# Variants of a minibinder against a class IV adenylate cyclase

The target is a class IV adenylate cyclase from Acidobacteriota.

Target sequence: MAIEIEKKFTLSNEQHEQILANLKESGAKYIGEDFEENTLYRGGVLDEKQAVLRVRKIGDKTILTFKEHIANNSGIKQQTEYETIVEKSEELEKIIESLGFEKALVYEKRRQTWTFRAVEIVLDELPFGQYMEIEGSLMAIAEAEMILDIEHFEAENETYPRLTQKFGVQNEQLTEARF

Starting binder: MTIYQIIIADIRQFMAMARRKMRAYRRRVRAGDGAARGPLRFLQGLHAFLVAFEARLQVLDREYRAAQ

Computed backbone of the complex, before any changes:
Amino acid sequence: MAIEIEKKFTLSNEQHEQILANLKESGAKYIGEDFEENTLYRGGVLDEKQAVLRVRKIGDKTILTFKEHIANNSGIKQQTEYETIVEKSEELEKIIESLGFEKALVYEKRRQTWTFRAVEIVLDELPFGQYMEIEGSLMAIAEAEMILDIEHFEAENETYPRLTQKFGVQNEQLTEARF
Amino acid sequence: MTIYQIIIADIRQFMAMARRKMRAYRRRVRAGDGAARGPLRFLQGLHAFLVAFEARLQVLDREYRAAQ
Repeated sequence: MAIEIEKKFTLSNEQHEQILANLKESGAKYIGEDFEENTLYRGGVLDEKQAVLRVRKIGDKTILTFKEHIANNSGIKQQTEYETIVEKSEELEKIIESLGFEKALVYEKRRQTWTFRAVEIVLDELPFGQYMEIEGSLMAIAEAEMILDIEHFEAENETYPRLTQKFGVQNEQLTEARF
Repeated sequence: MTIYQIIIADIRQFMAMARRKMRAYRRRVRAGDGAARGPLRFLQGLHAFLVAFEARLQVLDREYRAAQ
């Protein structure tokens, strides 16, 4: 059983054009493009548990995600994750706000998805920069990096929420990165 | 040709590509280009893995052919 991992890279405009050309030349399969709006909430029990509550909108679909770190004596980090599709995003947001939680972070992202050999490659555009993520086994990713001539691209260790905190526009207690 | 032999041929092509790229990066490192060190180490690691992977596949290929 291969372990699936993910690597993220920061792309310059030139590097973005280069990888697009390389994907096309290598015969990679274009899957599609999506626009996402991601809202992260804070307050109350979320802060106490260091939990993540996120509402993600992709096209007509709204996805509610809750993640909580599980403390235990084993020293092994465990996380509970619950996720579901929600039909009415506006009512969902009213419910969340009525419970006393408030928006802390919003970021928008355009994503292109490609498959190439044994990896999935996504090209992400956010208001503050361009990124690439490659998902697959460790060796599948390494082979793809070599074949696509991207072994020199700069690795990005931060998550999009943290990048949004760094580069987003703060207004009172809400930080946003919107196009 | 067995499935193992097909995969081995692909691995050898990747090893040859890695060696070619390593030679280019080594030249840059010797010329003082520190930015080439990371890619060089990356390719050295990938090449070492491919060598070990090929050796394992050769064992599996021999076992498969012996069982025919």

All structures and outcomes described here are computed predictions, not measurements.

## Nonpolar positions on the binder's helices

The first design swaps F to V at position 49, in helix 2 of the binder. Predicted affinity is about the same as for the starting binder, which remains the template, the best design so far on which each new one is built. Neither version is placed reliably on the target, so trading the aromatic ring for a small branched side chain cannot be tied to any contact.

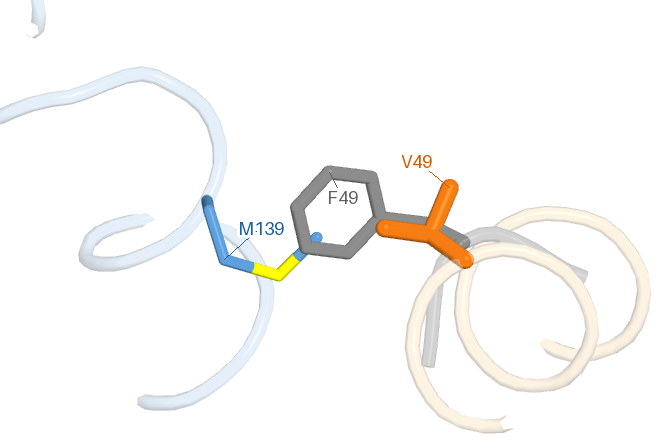
F to V at binder position 49 is shown with target M139, with the old side chain gray, the new one orange and target residues blue. These views use one predicted model apiece and draw its polar contacts as dashes; the description keeps to bonds found in a majority of the models.

Swapping L to Y at position 43, also in helix 2, is predicted to diminish binding. Tyrosine adds bulk and a polar hydroxyl, but the binder's position is uncertain both before and after, and contacts offer no explanation.

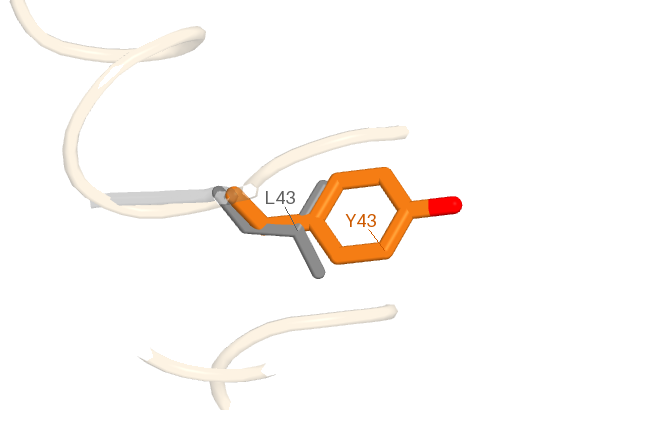
L to Y at binder position 43 is shown with no target residue close enough to draw.

In helix 1, the swap of M to F at position 17 is inferior by the score. A rigid ring may be harder to accommodate than flexible methionine, although there is no dependable model of either complex to check this against.

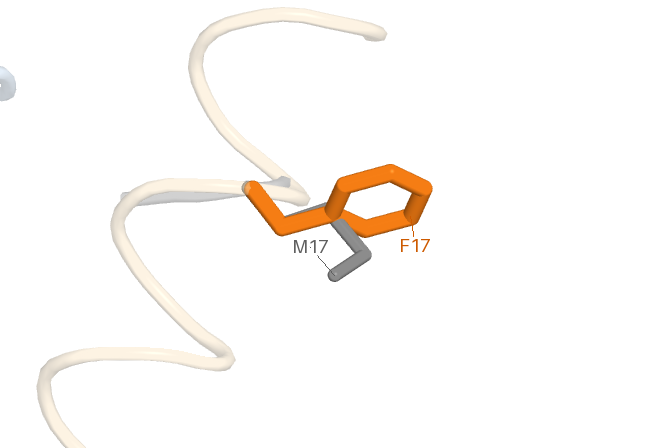
M to F at binder position 17 is shown with no target residue in drawing range.

With L to E at position 46, predicted affinity decreases. The swap puts a negative charge at a nonpolar site on helix 2, which would be costly if the site were buried. The docking remains too uncertain to confirm that.

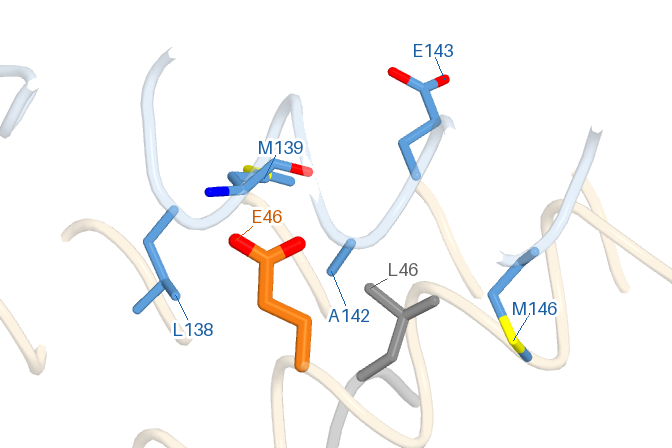
L to E at binder position 46 is shown with target L138, M139, A142, E143 and M146.

The next design combines L to I at position 46, F to Y at position 49 and L to W at position 50. It is expected to bind about as well as the template and is not carried forward. This stretch of helix 2 stays largely nonpolar and gains aromatic bulk, yet the binder still finds no well-defined place on the target.

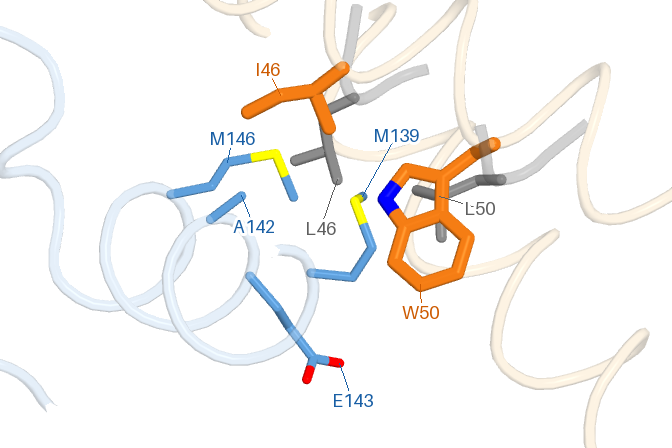
L to I at binder position 46 and L to W at position 50 are shown with target M139, A142, E143 and M146.

Changing F to M at position 42 is predicted to destabilize the complex. Methionine keeps this helix 2 site nonpolar but gives up the flat ring. No trustworthy contacts are available for either residue.

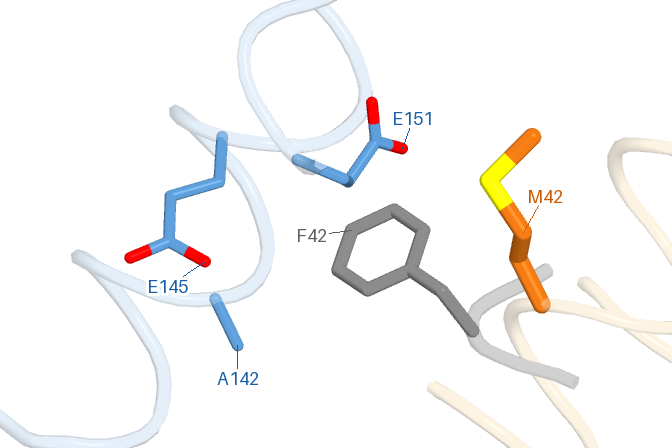
F to M at binder position 42 is shown with target A142, E145 and E151.

A design with F to A at position 42 is also expected to be a weaker binder. Its placement is again unresolved, but the two swaps together suggest that phenylalanine supplies something that neither a flexible chain nor a methyl group replaces.

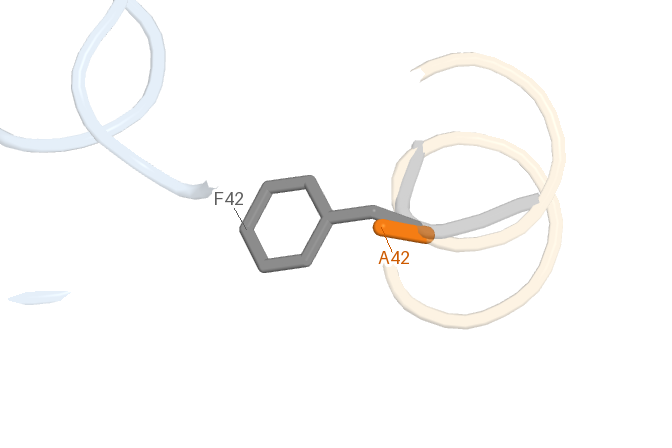
F to A at binder position 42 is shown with no target residue near enough to include.

Three swaps come together next: F to K at position 14, F to H at position 42 and L to V at position 43. The design is inferior by the score. It makes a site on each helix more polar and shrinks a third, and without a reliable docking the loss cannot be assigned to any one of them.

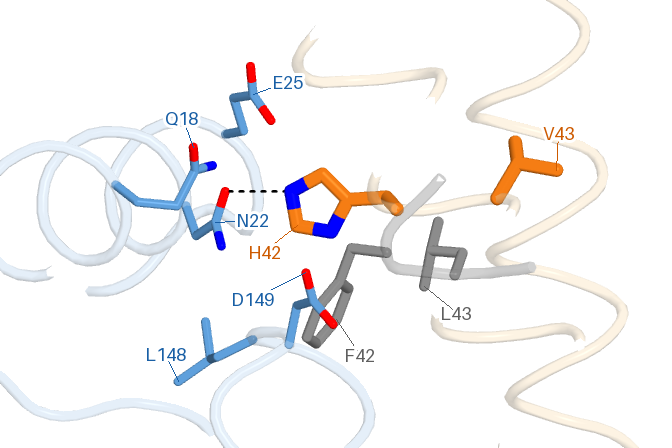
F to H at binder position 42 and L to V at position 43 are shown with target Q18, N22, E25, L148 and D149.

## Binder positions 19 and 14 and the middle of helix 2

Swapping R to Y at position 19 is predicted to diminish binding. Helix 1 loses a positive charge and gains an aromatic ring. Whether either matters at the interface is unclear, because neither version settles convincingly on the target.

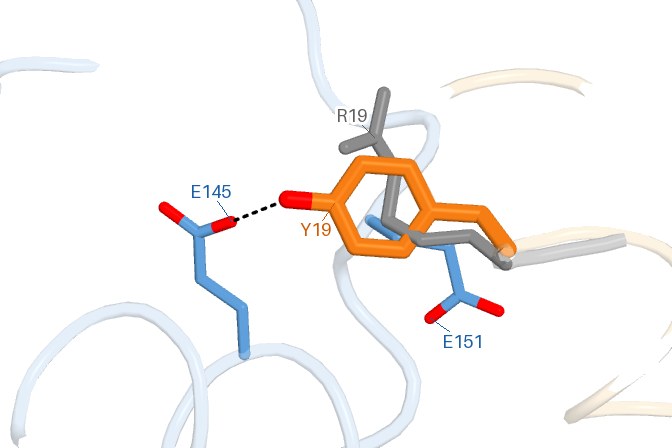
R to Y at binder position 19 is shown with target E145 and E151.

Another design carries F to L at position 14, L to F at position 46 and F to A at position 49. Predicted affinity decreases, and the starting binder is still the template. Two aromatic rings are removed and one is added, but the modelled complex is too uncertain to separate their effects.

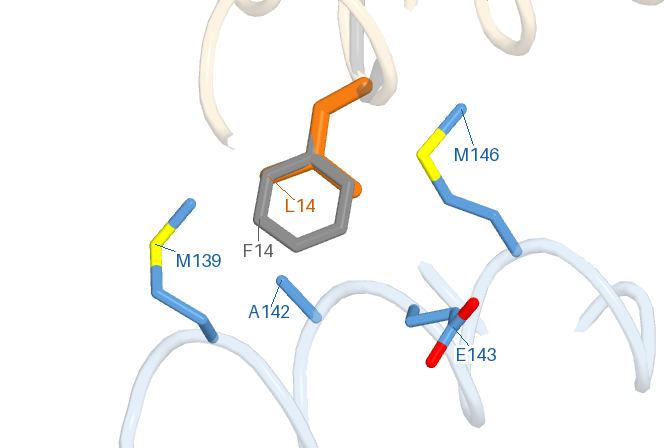
F to L at binder position 14, from the three-swap design, is shown with target M139, A142, E143 and M146.

On its own, F to L at position 14 is predicted to boost binding, and this design becomes the template. Whereas the F14 binder has no reliable placement, L14 rests against M139, E143 and M146 of the target. These residues are spaced along one face of a helix, where two methionines and the stem of a glutamate offer a largely nonpolar surface. Leucine plausibly fits that surface better than the larger, rigid ring does.

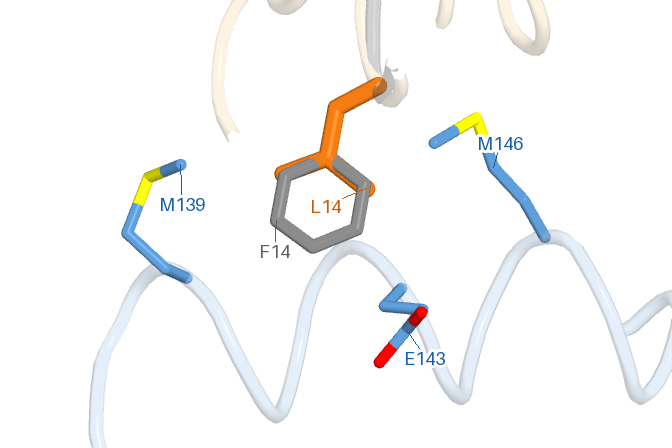
F to L at binder position 14 is shown with target M139, E143 and M146, the old binder overlaid on the new pose.

## The helix 2 side of the interface

Adding F to A at position 49 to the L14 template is predicted to stabilize the complex greatly, and the swap is carried forward. Binder F49 lies against target L138, whereas A49 only grazes it. The gains appear elsewhere: binder I7 now meets target M139, and binder Y25 both leans on target H152 and hydrogen bonds to it. Removing the ring may let the whole binder seat better. Valine at this position makes little difference in the starting binder, so the benefit may require L14, a side chain as small as alanine, or both.

This template also differs from the earlier design with L14, F46 and A49 only at position 46. That design ranks below even the starting binder, which singles out L to F at position 46 as damaging in this background.

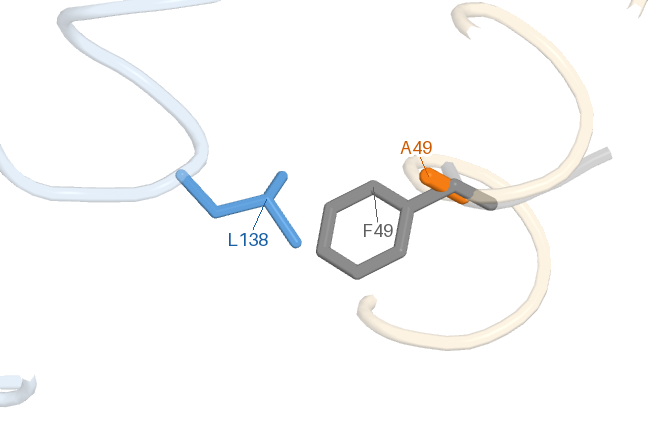
F to A at binder position 49 is shown with target L138, the old binder overlaid on the new pose.

With G to A at position 38, predicted affinity decreases sharply, so the template keeps its glycine. Binder G38 makes only glancing contact with target E151, and A38 has no persistent partner on the target. Binder Y25 loses its packing against E151 and its hydrogen bond to H152, and farther away binder I7 loses target M139. Alanine usually stabilizes a helix better than glycine, but here even one added methyl group may obstruct a close approach to the target loop.

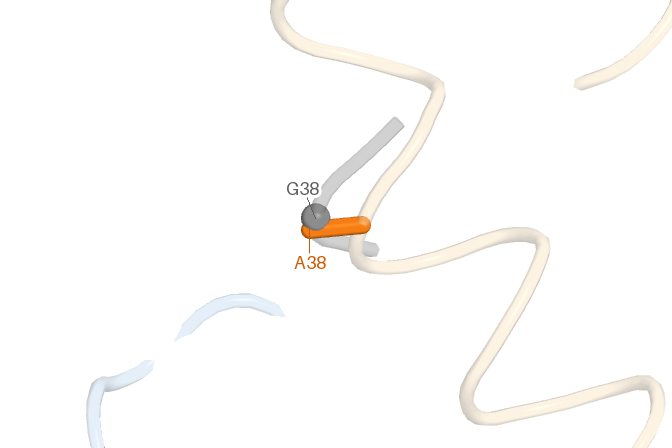
G to A at binder position 38 is shown with no target residue close enough to draw.

The next design swaps Q to E at position 44, L to Q at position 50 and F to E at position 53. It is superior by the score and becomes the template. Position 44 has no lasting contact with the target in either form. Binder L50 sits against target L138 and A142, while its replacement Q50 hydrogen bonds to target E143, a natural pairing of an amide with a carboxylate. Binder F53 touches target M1 and M139, and E53 retains the contact with M139.

The binder also shifts on the target. Its D10 gains a salt bridge with target R117, its L14 reaches target I147 and its F42 meets target A142, while its I7, I11 and L14 all leave target M139. Exchanging some nonpolar packing for specific polar pairs may favor this new arrangement, but no design isolates which of the three swaps is responsible.

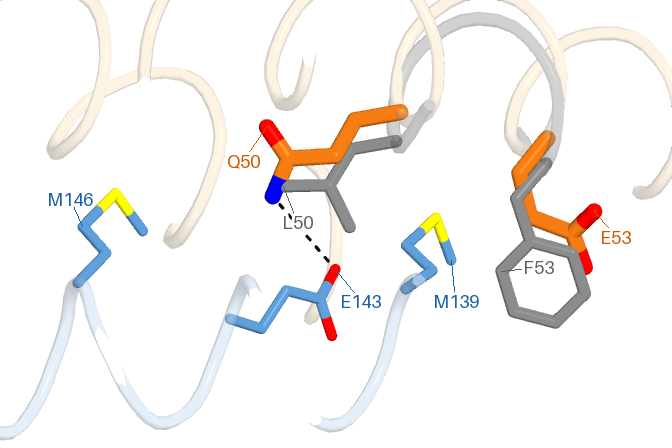
L to Q at binder position 50 and F to E at position 53 are shown with target M139, E143 and M146, the old binder overlaid on the new pose.

## Loop contacts and the middle of helix 1

Combining D to N at position 10, Y to R at position 25 and E to D at position 53 is expected to give a far weaker binder, and none of these swaps is kept. The salt bridge from binder D10 to target R117 becomes a hydrogen bond from neutral N10. Binder Y25, which both hydrogen bonds to target E151 and lies against it, gives way to an R25 salt bridge with the same residue. The shorter D53 hardly reaches target M139, although binder L46 picks up a contact there.

The new salt bridge apparently does not make up for the lost charge pair, ring packing and reach. Because the swaps come together, the share of each is unknown.

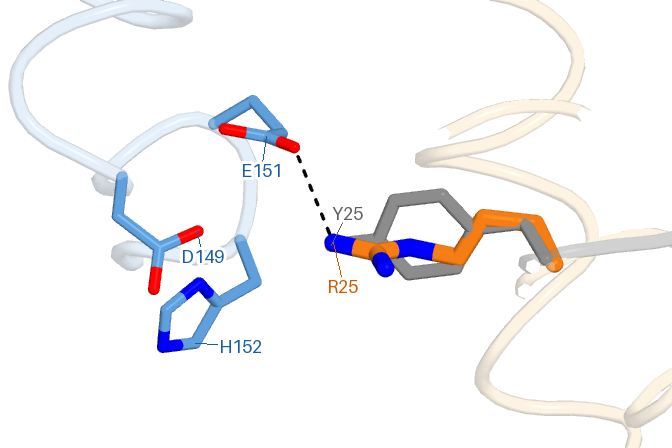
Y to R at binder position 25 is shown with target D149, E151 and H152.

Swapping A to R at position 18 is predicted to destabilize the complex severely, and the template is unchanged. Binder A18 just brushes target M146, and with R18 the binder can no longer be placed with confidence. A likely reading is that a long, charged side chain has no room beside this methionine. As at position 38, a light contact need not mean there is space to fill.

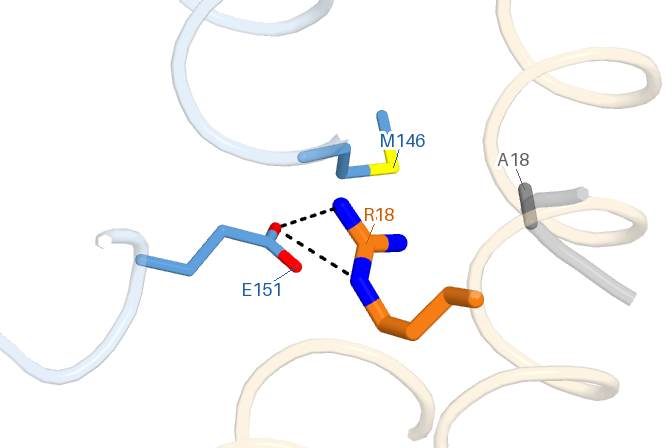
A to R at binder position 18 is shown with target M146 and E151.

## The interface as a whole

The highest-ranked design carries F to L at position 14, Q to E at position 44, F to A at position 49, L to Q at position 50 and F to E at position 53. It is expected to be a far stronger binder than the starting sequence, and its interface is predicted with confidence.

Final binder: MTIYQIIIADIRQLMAMARRKMRAYRRRVRAGDGAARGPLRFLEGLHAAQVAEEARLQVLDREYRAAQ

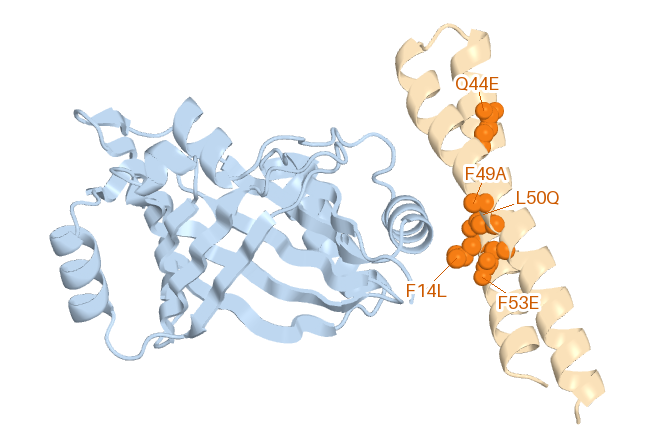
The whole final complex is shown with the target pale blue, the binder pale orange and the side chains that differ from the start as orange spheres.

The predictions favor a nonpolar center built around M146 on the target helix. From binder helix 1, L14 covers target E143, M146 and I147, and M17 covers M146 and I147. From helix 2, L43 meets target M146, L46 meets A142, E143 and M146, and F42 spans A142, E145 and E151. Leucine or methionine suits this center better than an aromatic ring at positions 14, 17, 43 and 46, while position 42 prefers phenylalanine to methionine or alanine. The evidence at 17, 42 and 43 is less firm, since it comes from designs with uncertain docking.

Around that center, the predictions favor polar side chains matched to the target's charges. An acid at binder position 10 pairs with target R117, and an amide at position 50 hydrogen bonds to target E143. Binder K21 forms salt bridges with target D149 and E151, and also lies along M146 and hydrogen bonds to its backbone. Binder Y25 offers both a ring and a hydrogen bond to target E151, binder P39 rests on E151 and H152, and binder E53 is long enough to reach M139. Positions 21 and 39 are never varied, so their roles rest on the modelled contacts alone.

Finally, the predictions favor very small residues where the binder only skims the target: A18, G38 and A49. They argue against added bulk at those sites, against a ring at position 14, against a ring or a negative charge at position 46, and against giving up D10, Y25 and E53 together, even in return for a new salt bridge.